# Reworking a minibinder against TabA, one step at a time

The residue that caught the eye first on this target was a cysteine. It sat on a strand with its side chain open to a partner, beside a valine and a serine on the neighbouring stretch, and it offered a small, fairly greasy surface in the middle of the site. The target was TabA, a toxin-antitoxin biofilm protein from Bacillota, and the binder was a minibinder of 94 residues. Every structure here was modelled, and every effect on binding came from a computed interface score, with no experiment behind it.

Target sequence: MRALFGKEYEMTIEEAVCYLKKQDLAALEVGTYQVNDDFYFMIQEYETKPAENCRLETHNCYADIQWIISGEEEIDTVSRTCLETDEEYDEKRDVAFWKEPEEMCQSILTTGSYAVLPPSIAHKPQMRAGKEACHVKKCVAKVKWQA

Starting binder sequence: MKEIIDRVEYEDYILTLIRFSNGFKIVVVPEDYDKKNGVGPIYFIDKDLNIVGEVLIYKGINLKEEKVKKFEDKLDELKEKAKELIEKNRDKLK

This is the structural model for those sequences.
């Protein structure tokens, strides 16, 4: 996997997680933070949504680390293998959207929890875990991935 | 209700093989798993019995560094145990 675009620095998932643990994520404002050529993260805030208003997505160039800074969110996952395309891959956004299969793995993440989501995994984030919307502050970190 | 096909213990972990979607999944949890705190992978397995995806879940507001490090040091072994669990049950997974 080591074919980097002439970069002097390589970042593993473990190193990215270690970096994030050292940050005071709660104190960071909403925005995008570039750490190096292989690693950046976004701080986001939103209200969780009903499942019908959320989409199942994948990324090709980056693995996600989705880290709940505060609040509660359900993220559903499934292998991208055999999924039917809903919206074709967009190179500019590094995203594709998929029609939902009959069954997905449900994970409820709360403050301090995080998930590592490689490109092989489709994920449906930002869902409310209960009957009520929840305000979530989240770090979405992107680590360059070699398929 | 999801069908549990097999379950094995390996050191401090429990691996559960479950029929799932168009294939299978293996959920790995520590034996001292707490609904609020815990770490473990989920392996997604296709109908040809290959692991085709892996998600790592770290639950807990106060995850201890030692527990996370212990888990991460075991990831390769846990994946090999997952493969062994698949092979053990190959006839059931056809």
């Amino acid at each position: 996997m080591r074919a980097l675009f002439g970069k002097e620095y390589e970042m593993t998932i473990e190193e990215a997680v270690c970096y994030l643990k050292k940050q005071d994520l709660a104190a960071l404002e909403v925005g995008t933070y570039q750490v190096n050529d292989d690693f950046y993260f976004m701080i986001q805030e939103y209200e969780t949504k009903p499942a019908e208003n959320c989409r199942l997505e994948t990324h090709n160039c980056y693995a996600d680390i989705q880290w709940i800074i505060s609040g509660e969110e359900e993220i559903d996952t499934v292998s991208r293998t055999c999924l039917e395309t809903d919206e074709e891959y967009d190179e500019k956004r590094d995203v594709a959207f998929w029609k939902e299969p009959e069954e997905m793995c449900q994970s409820i993440l709360t403050t301090g929890s995080y998930a590592v989501l490689p490109p092989s995994i489709a994920h449906k984030p930002q869902m409310r875990a209960g009957k009520e919307a929840c305000h979530v502050k989240k770090c979405v970190a992107k680590v360059k991935w070699q398929a | 209700m999801k069908e549990i096909i097999d379950r094995v213990e390996y050191e401090d972990y429990i691996l559960t093989l479950i029929r799932f979607s168009n294939g299978f999944k293996i959920v790995v949890v520590p034996e001292d798993y707490d609904k609020k705190n815990g770490v473990g992978p989920i392996y997604f397995i296709d109908k040809d019995l290959n692991i085709v995806g892996e998600v790592l879940i770290y639950k807990g507001i106060n995850l201890k560094e030692e527990k996370v490090k212990k888990f991460e040091d075991k990831l390769d072994e846990l994946k090999e145990k997952a493969k062994e669990l698949i092979e053990k049950n190959r006839d059931k997974l056809k």

That cysteine was C105 of the target. In the starting model, three binder residues lay against it: F20 from a loop, and I42 and F44 from strand 4. F44 also covered the target's V78, S79 and I121. Beside them ran the binder's strand 5, where the backbones of L56 and Y58 hydrogen-bonded with those of the target's V116 and Y114. Just past that strand, the backbone of G60 hydrogen-bonded to S113. One blemish stood out: the binder's E72, on helix 1, lay close to the target's E14, and both are acidic.

The starting design was the first parent, and each step changed one or two residues of whichever design was then the parent.

1. The first mutation was I57L, in the middle of strand 5. For binding to the target, I57L was predicted to be harmful. In the parent, I57 rested against the target's A115. L57 spread itself over S107, L109, Y114 and A115 but met each only lightly. Leucine is the same size as isoleucine and just as greasy, so the likeliest reason was a poorer fit of shape. The starting design remained the parent.

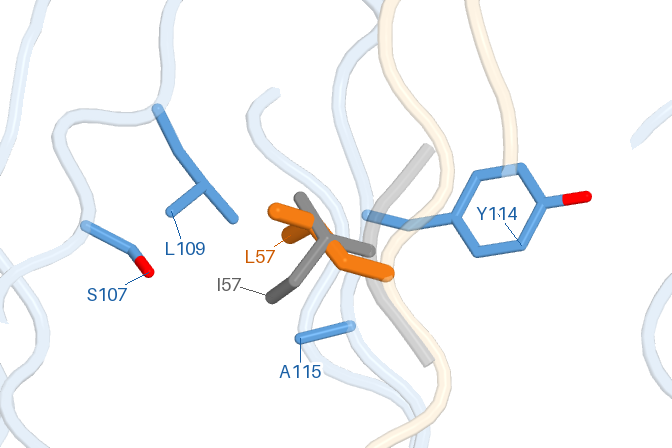
I57L in close-up, with the old side chain in gray, the new one in orange and the target's S107, L109, Y114 and A115 in blue. Throughout, dashed lines are the polar contacts of just the one model drawn; only those that persist from model to model count as bonds in the text.

2. Next came K25F, on strand 3. Within the binder, the K25F change was predicted to decrease its affinity for the target. K25 had only grazed C105, whereas F25 settled against it. The whole pose moved, however. F44 lost V78 and S79, and V55 lost T77, while K2 and E54 gained backbone hydrogen bonds to E103 and V116. One reading is that the bulky ring won its own contact at the expense of the neighbouring ones. The parent was unchanged.

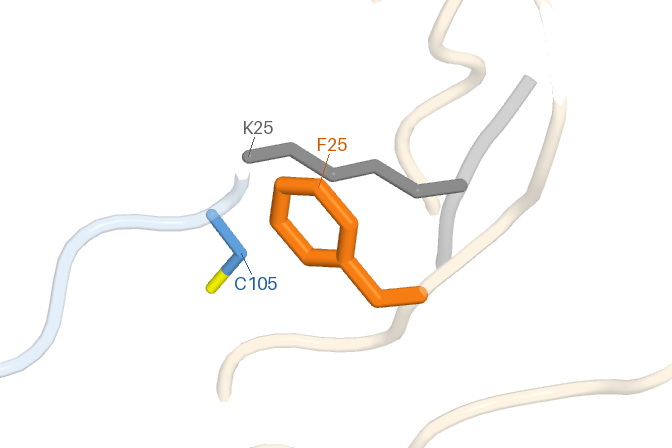
K25F in close-up, with the target's C105.

3. K2R was a mutation in the loop near the binder's start. In terms of binding the target, K2R presumably made the binder far inferior to the parent. K2 had lain against the target's E103, a sensible place for a positive charge. Arginine carries the same charge, yet the model could not place the variant with any certainty. Charge therefore does not explain the drop, and without a trustworthy pose the contacts could not either. K2 stayed.

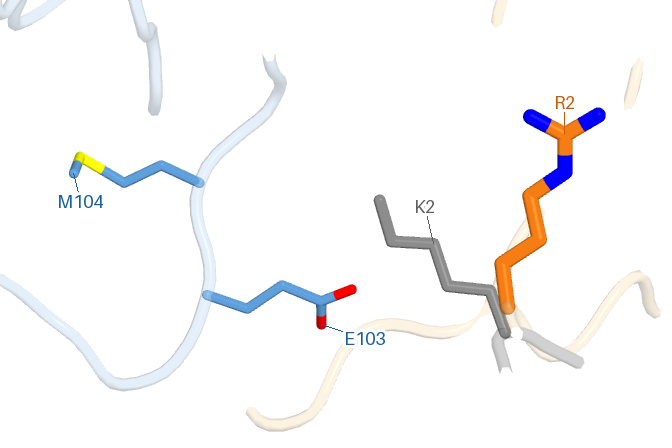
K2R laid onto the earlier design's pose, with the target's E103 and M104.

4. I57L then returned in company with K64D, a loop mutation that swapped a positive charge for a negative one. Provided I57L and K64D were present together, the binder's hold on the target was predicted to tighten. L57 now sat firmly against S107 as well as A115. Neither K64 nor D64 had a lasting contact with the target, so the contacts do not show what the charge swap did. I57L had fared worse alone and K64D was not tried alone, so the credit belongs to the pair. Both were carried forward in a new parent.

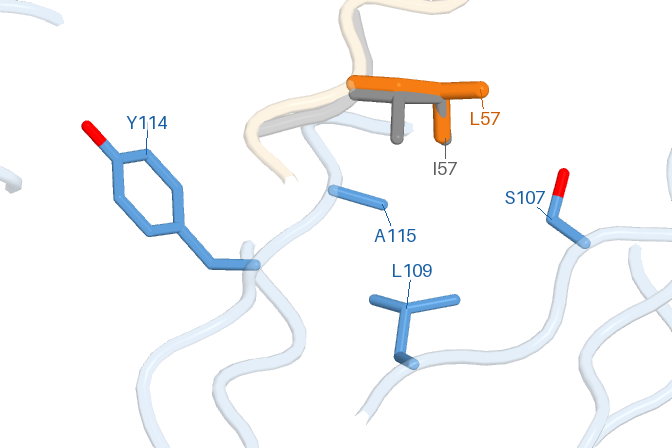
I57L in close-up, from the variant that also carried K64D, with the target's S107, L109, Y114 and A115.

5. E54T and Y58L, both on strand 5, were made together. The variant was built from the new parent, and toward the target it was predicted to be much the weaker binder. T54 made the same sort of light contacts as E54. L58 kept the backbone hydrogen bond with Y114 and still lay against it, but without an aromatic ring or a hydroxyl. Elsewhere, E72 gained a salt bridge with the target's K21, while G60 lost its backbone hydrogen bond to S113. That lost bond may have mattered, though the two mutations cannot be separated here. The parent stood.

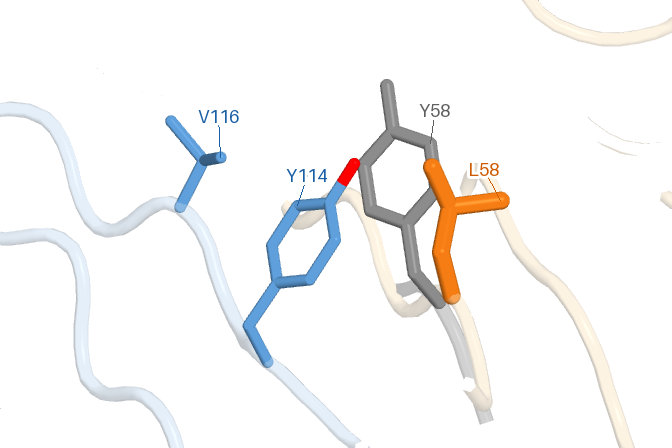
Y58L in close-up, with the target's Y114 and V116.

6. F44G and L57A trimmed two greasy side chains on neighbouring strands. For binding to the target, the pair was predicted to be severely harmful. F44 had covered T77, V78, S79, C105 and I121, and L57 had covered S107 and A115. With glycine and alanine in their places, the model no longer gave a dependable pose. The probable reason is the loss of so much hydrophobic surface at once, although the shares of the two mutations remain unknown. Neither was kept.

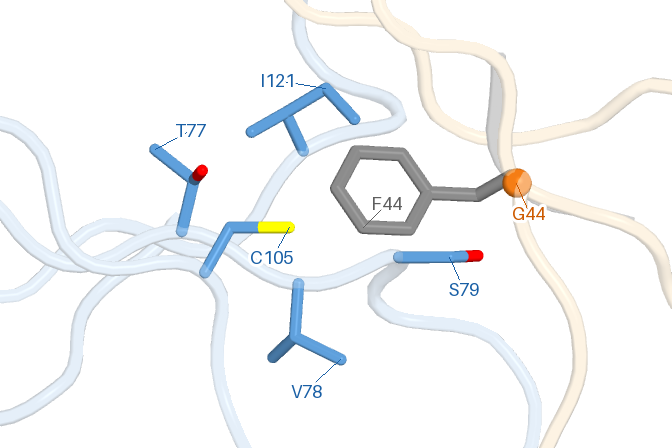
F44G laid onto the earlier design's pose, with the target's T77, V78, S79, C105 and I121.

7. F20Q and I61V changed two loop residues. Within the binder, this double change was predicted to leave its affinity for the target about the same. F20 had reached V78, E103, M104 and C105, and Q20 kept only a light touch on E103 and M104. At the other site, V61 nestled against T111, which I61 had merely brushed. A gain at one loop may have offset a loss at the other, but the pair does not prove it. The parent was not replaced.

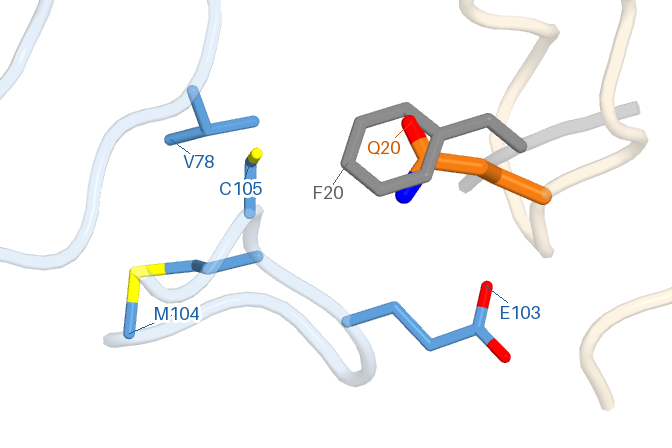
F20Q in close-up, with the target's V78, E103, M104 and C105.

8. G60Q put a long polar side chain at the loop glycine just after strand 5. In terms of binding the target, G60Q presumably made the binder far inferior to the parent. G60 had offered its backbone to S113 in a hydrogen bond. Q60 lost that bond and leaned on G112 instead, and F20 drew away from V78. The added bulk probably did not suit so close an approach. Glycine was retained.

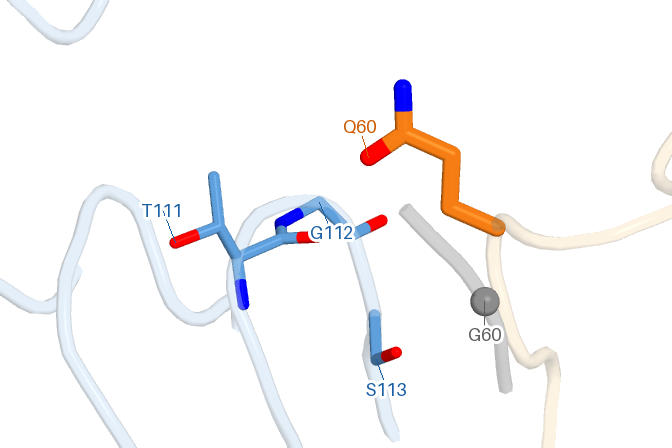
G60Q in close-up, with the target's T111, G112 and S113.

9. F44Q and K59L came as a pair on strands 4 and 5. Provided both were present, the binder's hold on the target was predicted to loosen badly. F44 was the residue spread over T77, V78, S79, C105 and I121, and K59 had only skimmed I108 and S113. The variant's pose could not be trusted. A polar amide is a poor substitute for a ring on a greasy patch, which makes F44Q the natural suspect, but K59L was never separated from it. The parent held its place.

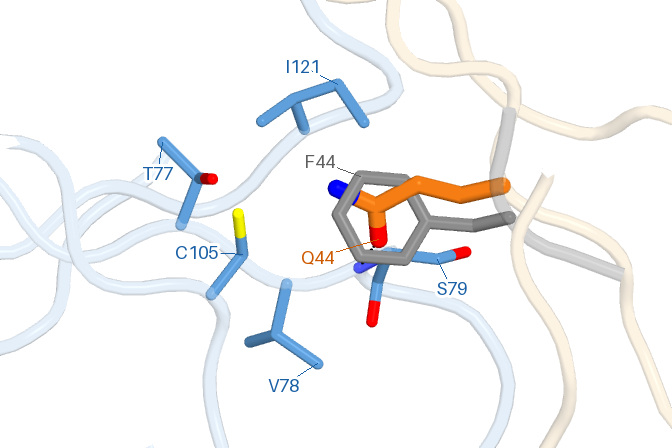
F44Q in close-up, with the target's T77, V78, S79, C105 and I121.

10. V68A shortened a side chain on helix 1. The variant was built from the parent, and toward the target it was predicted to be far the weaker binder. V68 had made slight contact with K21 and Y114, and A68 made none that lasted. The pose also shifted, and F20 lost V78. Alanine is smaller and presumably left a gap, yet contacts this slight hardly account for so large a drop. Valine remained.

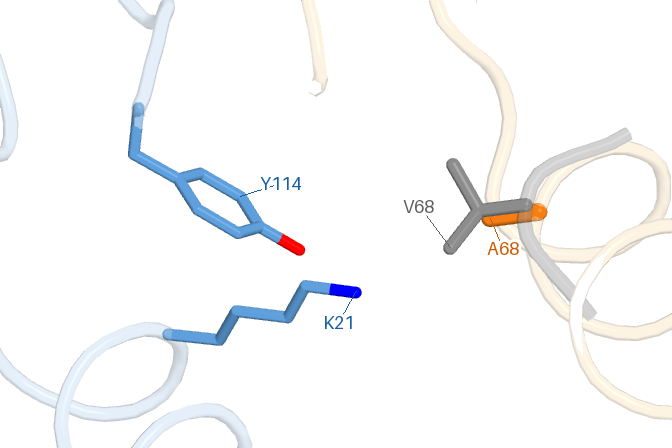
V68A in close-up, with the target's K21 and Y114.

11. F20V went back to the loop phenylalanine, this time alone. For binding to the target, F20V was predicted to be harmful. V20 kept only a faint contact with E103 and gave up V78, M104 and C105. The binder's L75 found the target's L4, which did not make up the difference. Valine is probably too small to span what the ring had covered. F20 stayed in the parent.

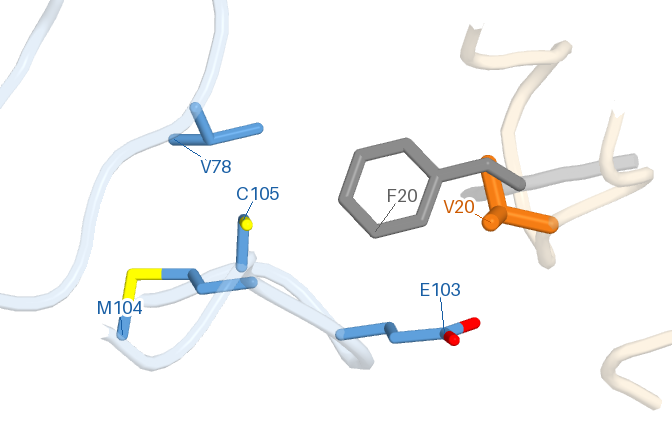
F20V in close-up, with the target's V78, E103, M104 and C105.

12. Y58F removed a single hydroxyl from strand 5. Within the binder, the Y58F change was predicted to decrease its affinity for the target. F58 kept both the backbone hydrogen bond with Y114 and the packing against it. The only listed loss was F20's contact with V78, some way off. The missing hydroxyl is the likely cause, though no contact in the model shows what it had been doing. Tyrosine was kept.

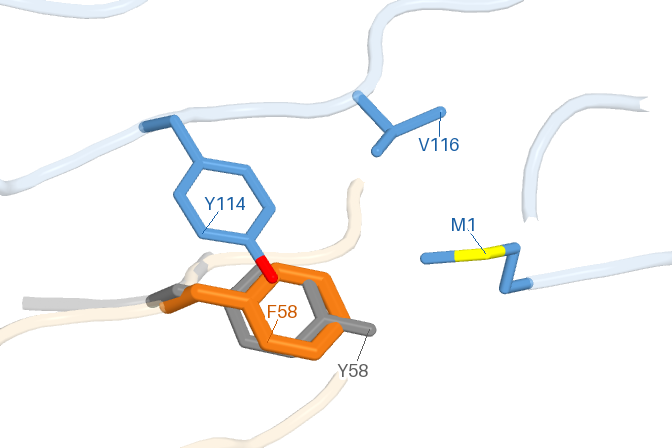
Y58F in close-up, with the target's M1, Y114 and V116.

13. I61E placed an acid in the loop facing T111. In terms of binding the target, I61E presumably made the binder superior to the parent. I61 had brushed T111, and E61 brushed both T111 and G112. F20 lost V78 here too, so that loss need not be costly. A charged side chain probably sits more comfortably than a greasy one at such a thinly covered, polar edge. I61E joined I57L and K64D in a new parent.

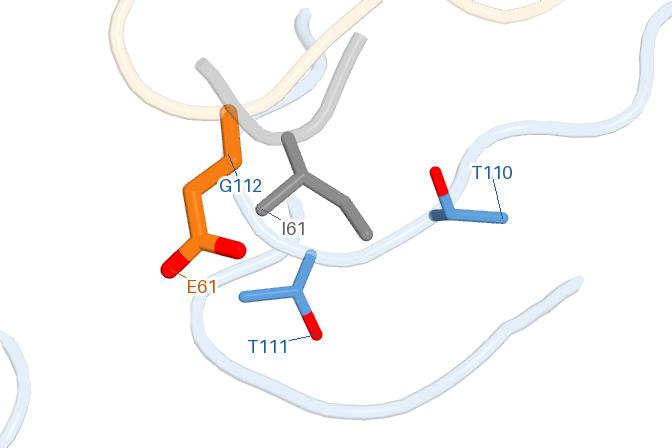
I61E in close-up, with the target's T110, T111 and G112.

14. K74L exchanged a charge for a greasy side chain on helix 1. Provided K74L was present, the binder's hold on the target was predicted to stay about the same. Neither K74 nor L74 had a steady contact with the target, which fits the flat result. The parent kept its lysine.

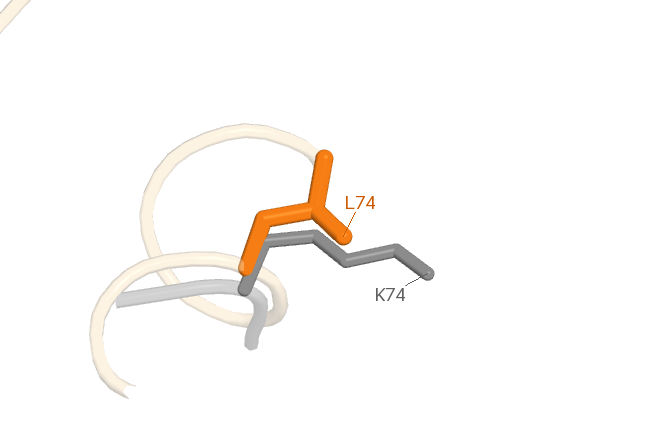
K74L in close-up, with no target residue near enough to be drawn.

15. K2R came back, now joined by S21G in the next loop. The variant was built from the parent, and toward the target it was predicted to be neither clearly stronger nor weaker. In this parent K2 had no steady contact to lose, and R2 found none. G21 kept the backbone hydrogen bond to E103 but not the side-chain packing. V52 gained a backbone hydrogen bond to S79, and L57 lost S107. The surviving bond to E103 may explain why so little changed. Neither mutation was adopted.

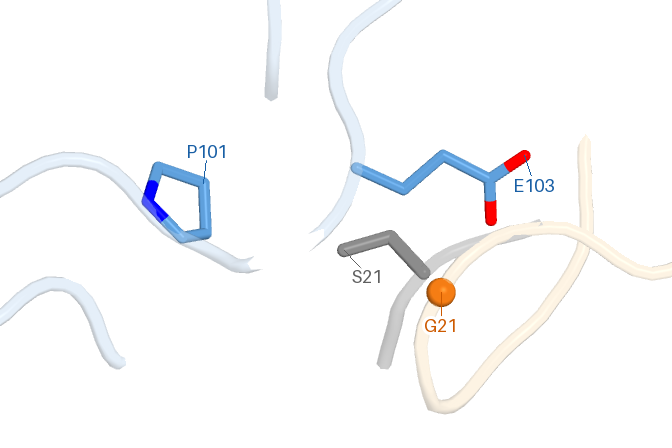
S21G in close-up, with the target's P101 and E103.

16. Y58F was tried again, together with E61A. For binding to the target, the pair was predicted to be severely harmful. F58 kept its backbone hydrogen bond and its packing on Y114, and A61 still brushed T111 and G112. L57 lost S107, but the previous step had lost that too at no clear cost. The contacts therefore leave the size of the drop unexplained. Losing a hydroxyl and an acid together is the plain chemical difference. The parent remained.

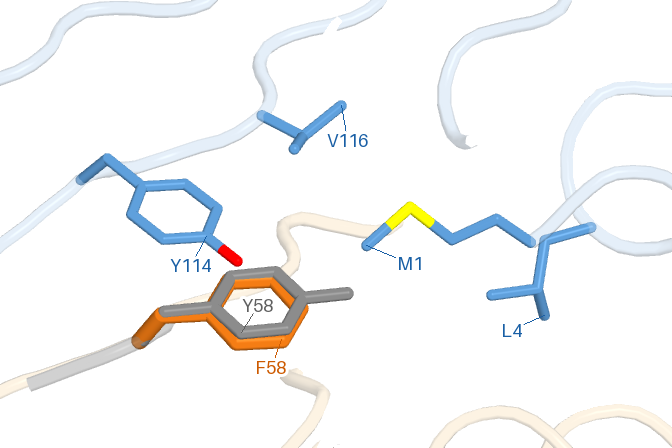
Y58F in close-up, from the variant that also carried E61A, with the target's M1, L4, Y114 and V116.

17. K25L and E54D paired a greasy replacement on strand 3 with a shorter acid on strand 5. Within the binder, this double change was predicted to leave its affinity for the target about the same. L25 settled against C105, which K25 had only grazed. D54 gave up E54's contact with F5, probably because it is shorter, and touched V116, P118, S120 and I121 lightly. Gain and loss may have balanced, but the pair cannot settle it. The parent was left as it was.

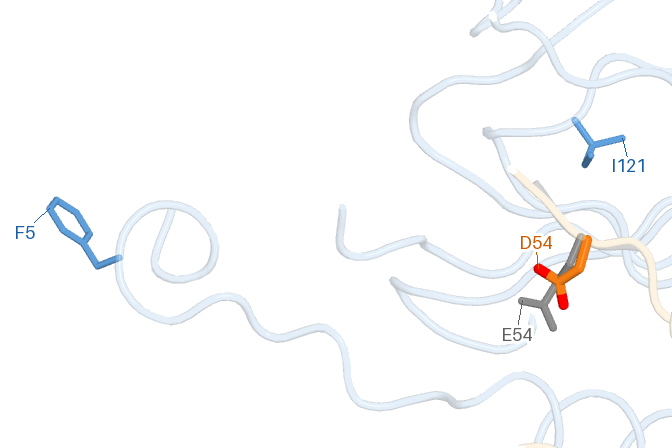
E54D in close-up, with the target's F5 and I121.

The best design overall was therefore the parent from step 13, the starting binder with I57L, K64D and I61E. It was predicted to bind better than the start, and its modelled interface was a confident one.

Final binder sequence: MKEIIDRVEYEDYILTLIRFSNGFKIVVVPEDYDKKNGVGPIYFIDKDLNIVGEVLLYKGENLDEEKVKKFEDKLDELKEKAKELIEKNRDKLK

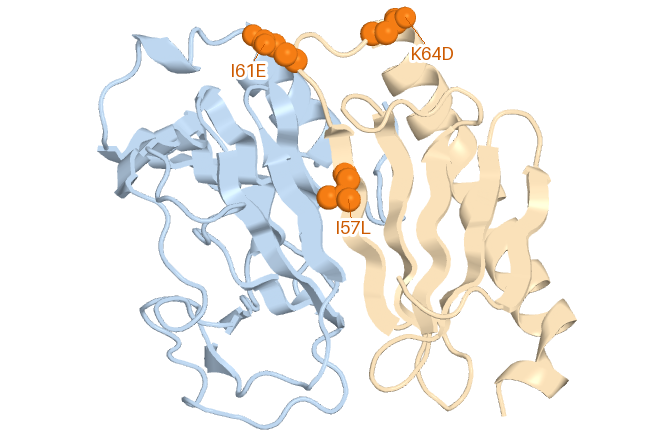
The whole final complex, with the target in pale blue, the binder in pale orange and the side chains that differ from the start as orange spheres.

What did this target seem to want? Around C105, with T77, V78, S79 and I121, the predictions favored a large greasy side chain, the part played by F44. Both variants that lost it collapsed, though each carried a second mutation. F20 served the edge near E103 and M104. Valine was too little there, while glutamine was tolerated only alongside I61V.

Along Y114 and V116, they favored a strand that keeps its backbone hydrogen bonds, with tyrosine at 58, since phenylalanine alone did worse. They also favored glycine at 60, close to S113, and valine at 68 on the helix. Leucine at 57 suited S107 and A115 when K64D came with it, but not by itself. Near T111 and G112, an acid at 61 was preferred to isoleucine.

The things to avoid were bulk at 60, trimming at 68 and a phenylalanine at 25, where leucine was tolerated in company with E54D. K2R stayed ambiguous, very poor in one parent and neutral with S21G in another. The acidic pair, the binder's E72 and the target's E14, was still there at the end, and no step had changed E72 itself.